A lysine on a surface loop stands out in this site on molybdopterin-guanine dinucleotide biosynthesis protein B from Alphaproteobacteria. Both chains of the starting antibody Fv meet it, and the heavy chain also covers a neighboring loop. All structures and binding effects described here are computed, with none measured.

Target sequence: MKIFGITGWSGSGKTTLMVKLLEDLIKRGFKVSTIKHTHHSVDVDRPGKDSFEHRHAGAHEVMLTGAKRWALMRELRGSQEPDMQTLLDRMEFVDIVLVEGFKRYLHPKLEIFRPKIGKPMIAAKDKTIVAIATDEQALPQINLPVLDIDNVPMITEFVISHLGFNKRGSSDTT

Starting design: VH: QVQLQQSGAELMKPGASVKISCKATGYSYEYYLIEWVKQRPGHGLEWIGEIIFGFGRTHYNEKFKGKATFTADKSSNTAYMQLSSLTSEDSAVYYCARTDSTPDKGIKYWGQGTSVTVSS VL: DIKMTQSPSSMYASLGERVTITCKASQDIDDYLNWFQQKPGKSPKTLIYRASNLADGVPSRFSGSGSGQDYSLTISSLEYEDMGIYYCLQYDAYTYTFGSGTKLEIK

Backbone model:
Amino acid sequence: MKIFGITGWSGSGKTTLMVKLLEDLIKRGFKVSTIKHTHHSVDVDRPGKDSFEHRHAGAHEVMLTGAKRWALMRELRGSQEPDMQTLLDRMEFVDIVLVEGFKRYLHPKLEIFRPKIGKPMIAAKDKTIVAIATDEQALPQINLPVLDIDNVPMITEFVISHLGFNKRGSSDTT
Amino acid sequence: QVQLQQSGAELMKPGASVKISCKATGYSYEYYLIEWVKQRPGHGLEWIGEIIFGFGRTHYNEKFKGKATFTADKSSNTAYMQLSSLTSEDSAVYYCARTDSTPDKGIKYWGQGTSVTVSS
Amino acid sequence: DIKMTQSPSSMYASLGERVTITCKASQDIDDYLNWFQQKPGKSPKTLIYRASNLADGVPSRFSGSGSGQDYSLTISSLEYEDMGIYYCLQYDAYTYTFGSGTKLEIK
């Protein structure tokens, strides 16, 4: 399966583009999964829920399962965060995994750049940025592809082509 | 265990081109950096550039732009460096080297080196 | 490009002696510094990453220190097998740069 990242400064619209890209890839017949890495403390359940109570009682993992979906939660309790390959190995095979976060990993990434945020372009120091999606009409002295942030189909075509899927030919008839 | 196996020694004439291979064996992660390093006799180590194995993005030291060209073949887990328009100053041992899964640890693994000799 | 000034260029030391080798960067490299050892006729071997972290399988007598522009490699008690050439590398910038090397010889 292929890995592609979305990156950018806080407030750049990473999650919005991630959702739109995911929807467009699925429309085109790709099976797509996602990974989101965050350095913020997050809880995926709430006090009073059985899973929360199990976690706070000391469970190493909690498996919550039902007819429509399931989830596995592992409490790290100060142990090392899993690396991306460890997380990928626990995921079912799909065509594409879209990654938000894991900025230090070497998978190819699209940077969302909005000059109004006032932060430097990540591509200036991150060699894994393969294209820029922006709300500006032109970016001076950029030697990377520059894509319109609002043209999701073009961004999708870039990602598909970069990952090598356009070499499958034209066998898609549905 | 990751190992980097380089191609054998090369005796070359001035003006020719040479292509050095670097094959990774053992466990191979999908994306990692391959670094290329030059060492002339009696000189230190000099960074030539790198390729991100996995999608082929390259970065060159300005001194080696036009001299070195990097390519990679995913199916054989092999990276290549081509040196063009060889001169006596290109006579050196050339190393390939590799990062771990992230660049934070820099260079972790080294190939055995490939000796290139350019005779006059 | 970031210039790496390594000192000394060569040195002699006795077995059991504490040895220190330094690298100075022309700008802040945020601890993105490797140390390597190269024995005669061999490939370099990674000793230290991120300025102070010991690579796997490297003896604990090796340590790295420093920050910003100034970095050091220390061998707490020199052993015969430590003879060779030591290099630093900055990997903060797009263009990586090595120090010029330190040849360590044992009396």
């Amino acid at each position: 399966m292929k890995i592609f990242g979305i990156t950018g400064w806080s407030g750049s619209g990473k999650t919005t583009l991630m959702v739109k890209l995911l929807e467009d890839l699925i429309k085109r017949g790709f099976k797509v999964s996602t990974i989101k890495h965050t350095h913020h403390s997050v809880d995926v359940d709430r006090p009073g829920k059985d899973s929360f109570e199990h976690r706070h009682a000391g469970a190493h993992e909690v498996m919550l399962t039902g007819a429509k979906r399931w989830a596995l939660m592992r409490e790290l309790r100060g142990s090392q965060e899993p690396d991306m390959q460890t997380l990928l190995d626990r995921m079912e095979f799909v065509d594409i995994v879209l990654v938000e976060g894991f900025k230090r990993y070497l998978h190819p990434k699209l940077e969302i750049f909005r000059p109004k945020i006032g932060k430097p372009m990540i591509a200036a120091k991150d060699k894994t940025i393969v294209a820029i999606a922006t709300d500006e009409q032109a970016l001076p002295q950029i030697n990377l592809p520059v894509l319109d942030i609002d043209n999701v189909p073009m961004i999708t075509e870039f990602v598909i082509s970069h990952l090598g899927f356009n070499k499958r030919g034209s066998s898609d008839t549905t | 265990q990751v190992q980097l196996q380089q191609s054998g020694a090369e005796l070359m004439k001035p003006g020719a081109s040479v292509k050095i291979s670097c094959k990774a064996t053992g466990y191979s992660y999908e994306y990692y950096l391959i670094e290329w390093v030059k060492q002339r006799p009696g000189h230190g180590l000099e960074w030539i550039g790198e390729i991100i194995f996995g999608f082929g993005r390259t970065h060159y030291n300005e001194k080696f732009k036009g001299k070195a060209t990097f390519t990679a073949d995913k199916s054989s887990n092999t990276a290549y460096m081509q040196l063009s328009s060889l001169t006596s100053e290109d006579s050196a041992v050339y190393y390939c080297a590799r990062t771990d899964s992230t660049p934070d640890k820099g260079i972790k693994y080294w190939g055995q080196g490939t000796s290139v000799t350019v005779s006059s | 490009d970031i210039k790496m000034t390594q000192s000394p260029s060569s040195m002699y030391a006795s077995l059991g002696e504490r040895v220190t080798i330094t690298c100075k960067a022309s700008q802040d490299i945020d601890d993105y510094l490797n140390w390597f050892q190269q024995k005669p006729g061999k490939s370099p071997k990674t000793l230290i990453y991120r300025a102070s972290n010991l690579a796997d399988g490297v003896p604990s007598r090796f340590s790295g220190s420093g920050s910003g522009q100034d970095y050091s490699l220390t061998i707490s008690s020199l052993e015969y097998e430590d003879m060779g050439i030591y290099y630093c590398l900055q990997y903060d910038a797009y263009t990586y740069t090595f120090g010029s090397g330190t040849k360590l010889e044992i009396k």

Numbering runs sequentially along each chain, without an antibody numbering scheme. Binder residues are marked heavy-chain or light-chain, and all others belong to the target. The lysine is Lys127. Each round is compared with the working design, the best so far.

The first round puts threonine in place of both heavy-chain Leu33, which rests on target Leu106, and heavy-chain Ile52, which lies against Lys127 and Thr128. For this variant, the predicted strength of binding shrinks sharply. No reliable bound structure emerges. Smaller, more polar side chains probably cover these surfaces poorly, though the two mutations cannot be judged separately.

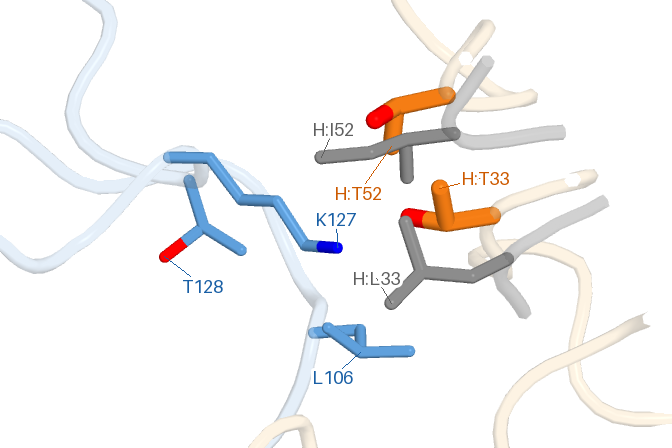
Threonine in place of heavy-chain Leu33 and Ile52, near target Leu106, Lys127 and Thr128, with old side chains gray, new ones orange and target residues blue. Dashes in these pictures mark polar contacts in a single prediction; the description keeps to bonds found in a majority of the models.

Round two tries threonine in place of heavy-chain Tyr31, whose ring contacts target Ile3, Leu106, His107 and Pro108. Swap it in and the Fv ends up a weaker binder by prediction. Its placement on the target is again uncertain. Threonine is likely too short to span the largely nonpolar patch that the ring covers.

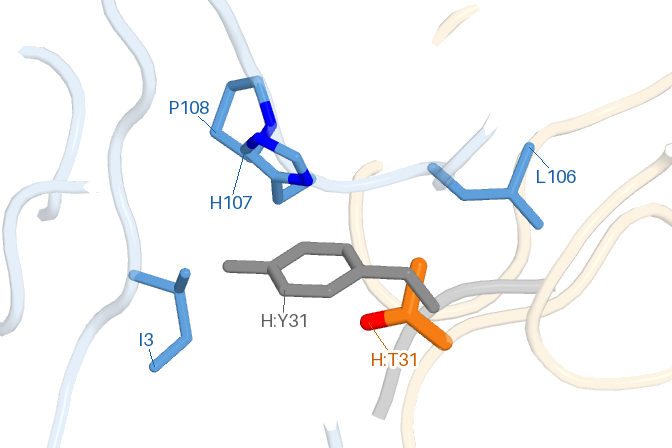
Threonine in place of heavy-chain Tyr31, with target Ile3, Leu106, His107 and Pro108.

Next comes serine in place of heavy-chain Thr102, which leans on target Arg104 and Tyr105. Serine renders the binder neither more nor less potent in the calculation, and threonine stays. The serine only grazes Tyr105, but heavy-chain Pro103 now meets that ring and heavy-chain Arg57 gains a hydrogen bond to the Lys127 backbone. These adjustments may offset the missing methyl group.

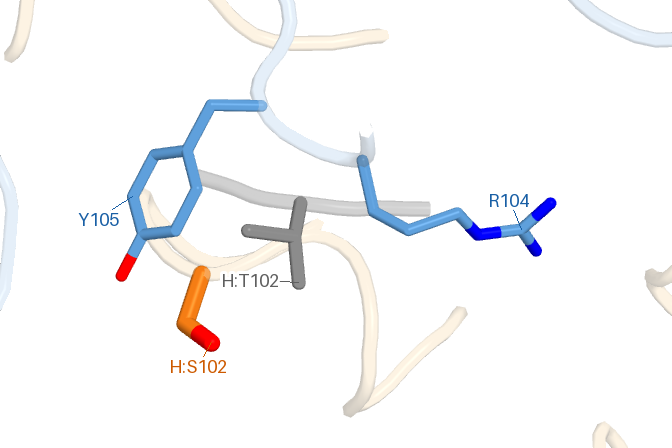
Serine in place of heavy-chain Thr102, beside target Arg104 and Tyr105.

Round four places leucine at heavy-chain Arg57, a hydrogen-bond donor to the backbone of target Ile129. For the leucine variant, computed binding strength falls steeply. The complex cannot be modelled with confidence. An exposed backbone carbonyl suits arginine's long, polar side chain, and leucine presumably fails because it has no such donor to offer.

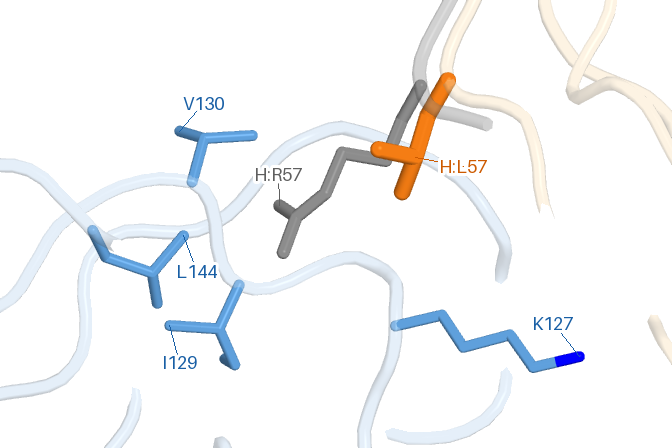
Leucine in place of heavy-chain Arg57, near target Lys127, Ile129, Val130 and Leu144.

Round five pairs valine in place of heavy-chain Tyr27, which has no lasting target contact, with tyrosine in place of heavy-chain Phe55, which sits against Pro108, Thr128, Val130 and His162. Swap in both and the result is a stronger predicted binder, which becomes the working design. The valine makes no lasting contact either. The tyrosine trades Thr128 for His107 and hydrogen-bonds to the Leu106 backbone, while heavy-chain Arg57 and light-chain Tyr94 gain bonds to the Lys127 backbone. Adding a hydroxyl while keeping the ring plausibly helps, but neither mutation is tested alone.

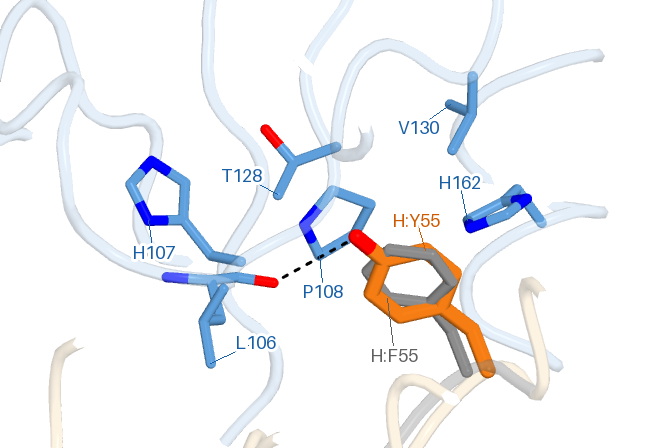
Tyrosine in place of heavy-chain Phe55, among target Leu106, His107, Pro108, Thr128, Val130 and His162.

Round six introduces glutamate in place of heavy-chain Tyr29, which contacts target Gln85, and leucine in place of heavy-chain Ser101, which brushes Asp83, Tyr105 and Leu106. The pair renders the binder less potent in the model and is dropped. Leucine reaches Gln85, whereas glutamate finds no stable partner. Losing the ring, bringing negative charge toward Asp83 or crowding the loop could each be responsible.

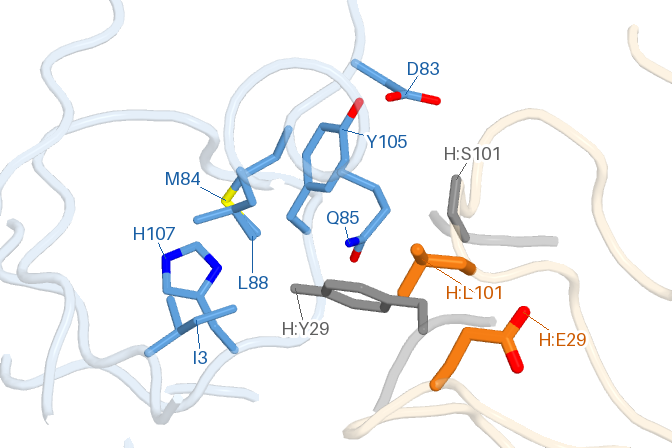
Glutamate in place of heavy-chain Tyr29 and leucine in place of heavy-chain Ser101, near target Asp83, Met84, Gln85 and Tyr105.

The seventh round has glutamine in place of heavy-chain Pro103, which rests on target Leu106. For the glutamine variant, the expected strength of binding grows, and the mutation is kept. Glutamine preserves the Leu106 contact, lies along Arg104, forms a backbone-to-backbone hydrogen bond with it and bonds to Asp126. Heavy-chain Tyr29 and Ser101 settle against Tyr105, although heavy-chain Glu30 loses a salt bridge to Lys2. Proline lacks a backbone NH, so replacing it probably lets the two loops pair directly.

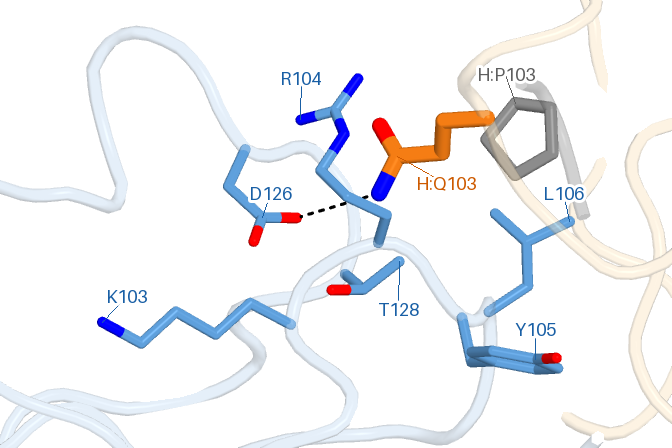
Glutamine in place of heavy-chain Pro103, with target Arg104, Tyr105, Leu106 and Asp126.

Round eight combines serine in place of heavy-chain Lys105, which has no regular target contact, with glycine in place of light-chain Ala93, which skims Lys127. With these swapped in, the Fv is predicted to bind more strongly, and both join the working design. Serine remains clear of the target. The glycine backbone hydrogen-bonds to Lys127, as the light-chain Tyr94 backbone did before. Light-chain Tyr96 and heavy-chain Leu33 also engage that lysine, and light-chain Asp92 meets Lys125. Glycine may permit a closer fit, and removing a positive charge may suit this basic surface, but their shares are unresolved.

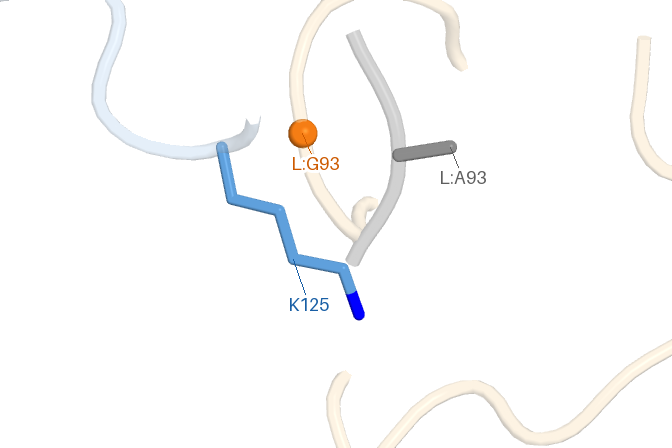
Glycine in place of light-chain Ala93, near target Lys125.

Round nine tests valine in place of light-chain Gly93, whose backbone holds Lys127. Valine renders the binder far less potent by prediction, so glycine remains. The backbone bond disappears, light-chain Asp92 leaves Lys125, and light-chain Tyr94 loses its bond to Ala123 while gaining one to Lys127. A branched side chain seems incompatible with the loop's close approach.

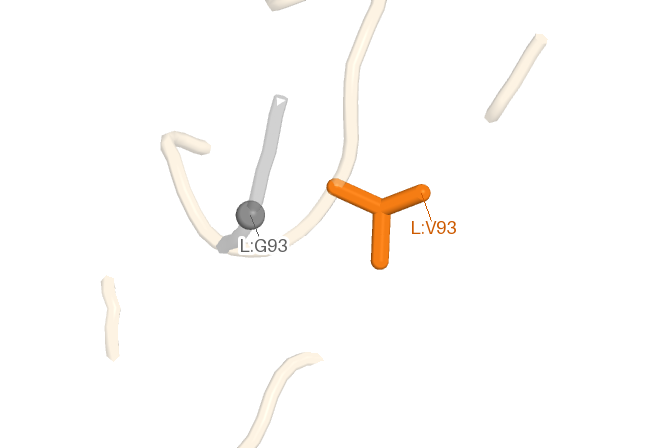
Valine in place of light-chain Gly93, with the old binder laid onto the new pose and no target residue close enough to draw.

In round ten, isoleucine stands in place of heavy-chain Ser28, which scarcely reaches target Gln85. For this variant, modelled binding persists at about the same strength, and serine is retained. Isoleucine touches Gln85 just as lightly, suggesting that extra nonpolar bulk finds little to cover at this edge.

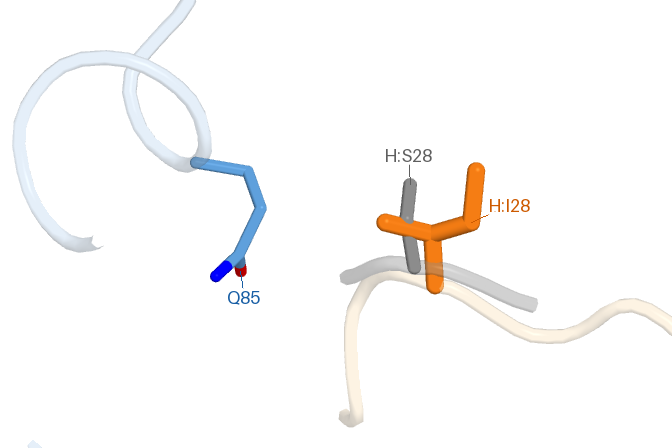
Isoleucine in place of heavy-chain Ser28, beside target Gln85.

Round eleven puts methionine in place of heavy-chain Gln103, the partner of target Arg104, Leu106 and Asp126. Swap it in and the Fv is expected to bind much like the working design, which keeps glutamine. Methionine maintains the backbone bond to Arg104, gives up Asp126, and lies against Arg104, Leu106, Lys127 and Thr128. Broader packing apparently can substitute for the side-chain hydrogen bond.

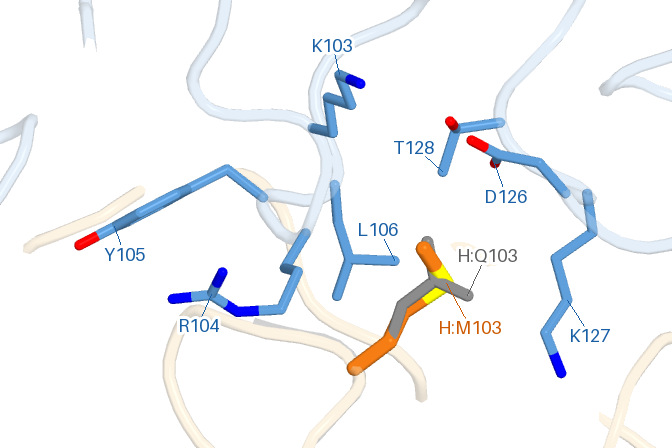
Methionine in place of heavy-chain Gln103, among target Arg104, Leu106, Asp126, Lys127 and Thr128.

Round twelve uses asparagine in place of heavy-chain Asp104, which forms a salt bridge with target Arg104, and lysine in place of light-chain Tyr94. That tyrosine covers Ala124, Lys125 and Lys127 and bonds to the backbones of Ala123 and Asp126. Together the mutations lower predicted potency, and neither is kept. Asparagine loses Arg104, and lysine loses Ala124 and Asp126, although heavy-chain Gln103 gains bonds to the target backbone. Both mutations make the binder more positive opposite basic residues, so either could contribute.

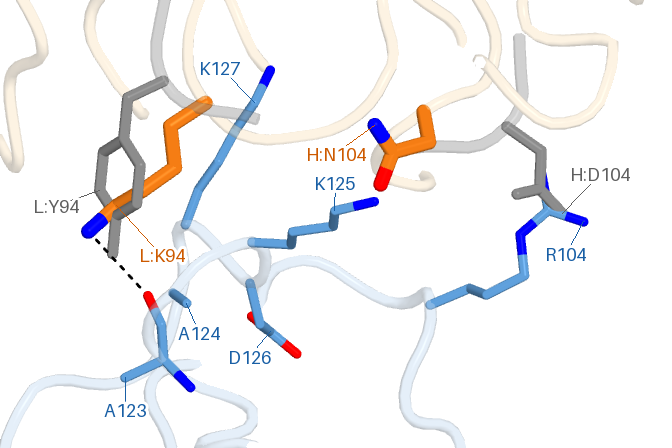
Asparagine in place of heavy-chain Asp104 and lysine in place of light-chain Tyr94, with target Arg104 and Ala123 through Lys127.

Round thirteen tries lysine in place of heavy-chain Tyr55, which bonds to the Leu106 backbone and contacts His107, Pro108, Val130 and His162. For the lysine variant, computed binding strength shrinks greatly. Lysine holds no steady contact, and heavy-chain Tyr31 slips off Ile3. This patch accepts phenylalanine and tyrosine, so it likely needs a broad ring that a flexible, charged chain cannot imitate.

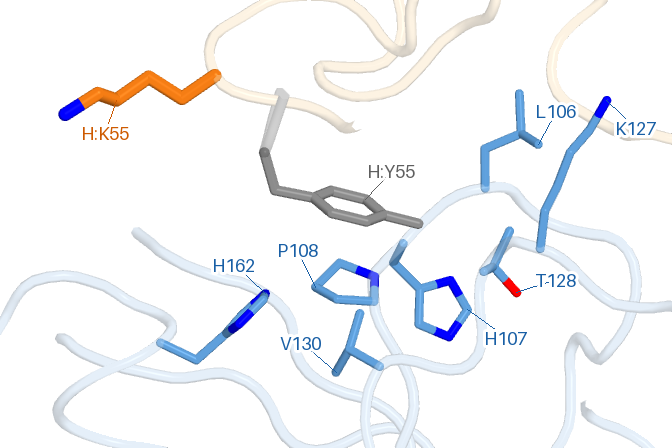
Lysine in place of heavy-chain Tyr55, near target Leu106, His107, Pro108, Val130 and His162.

Round fourteen sets serine in place of heavy-chain Gln103, which engages Arg104, Leu106 and Asp126, and aspartate in place of light-chain Gly93, which bonds to Lys127. Swap in the pair and the predicted binding is weaker, leaving the working design unchanged. Serine keeps the backbone pairing with Arg104 but misses Leu106 and Asp126. Aspartate hardly touches Lys127 despite its opposite charge, and light-chain Asp92 no longer lies against Lys125. Lost reach, added bulk or both may explain the decline.

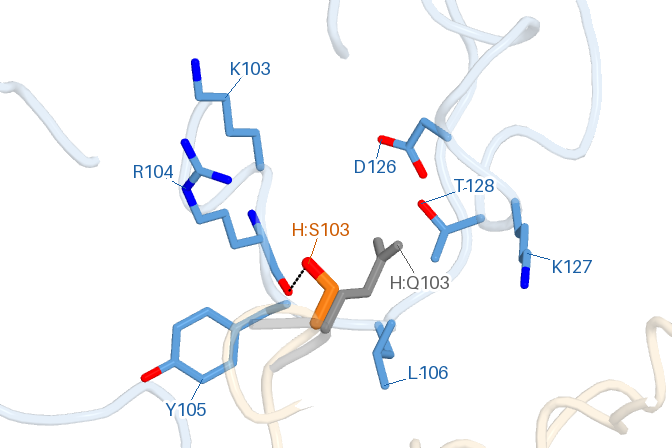
Serine in place of heavy-chain Gln103, near target Arg104, Leu106 and Asp126.

The best design is therefore that of round eight, carrying heavy-chain Val27, Tyr55, Gln103 and Ser105 with light-chain Gly93. It is predicted to bind far better than the start, and its interface is modelled with confidence.

Final design: VH: QVQLQQSGAELMKPGASVKISCKATGVSYEYYLIEWVKQRPGHGLEWIGEIIFGYGRTHYNEKFKGKATFTADKSSNTAYMQLSSLTSEDSAVYYCARTDSTQDSGIKYWGQGTSVTVSS VL: DIKMTQSPSSMYASLGERVTITCKASQDIDDYLNWFQQKPGKSPKTLIYRASNLADGVPSRFSGSGSGQDYSLTISSLEYEDMGIYYCLQYDGYTYTFGSGTKLEIK

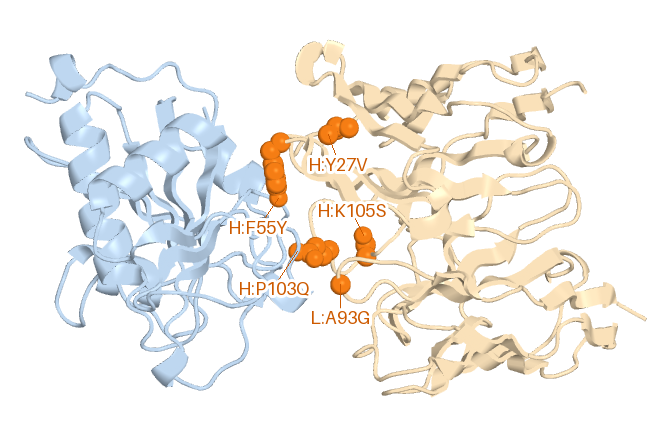
The whole final complex, with the target pale blue, the binder pale orange and side chains that differ from the start as orange spheres.

Against this target, the predictions favor aromatic rings at heavy-chain positions 31 and 55, covering the surface around Leu106, His107 and Pro108, and arginine at heavy-chain 57 to reach the target backbone. They favor keeping nonpolar bulk in the heavy-chain Leu33 and Ile52 pair. Heavy-chain 103 does best with a long side chain, glutamine or methionine, on a backbone free to pair with Arg104. Around Lys127, the preferred arrangement has glycine at light-chain 93, tyrosines at light-chain 94 and 96, and heavy-chain Glu50, while heavy-chain Asp104 and light-chain Asp92 pair with Arg104 and Lys125. Of these residues, only the glycine is varied alone. Heavy-chain positions 28 and 102 tolerate the substitutions tried. The predictions disfavor replacing the central rings with short or charged side chains, removing the arginine's donor, adding bulk at light-chain 93 and, more tentatively, adding positive charge opposite the basic loops.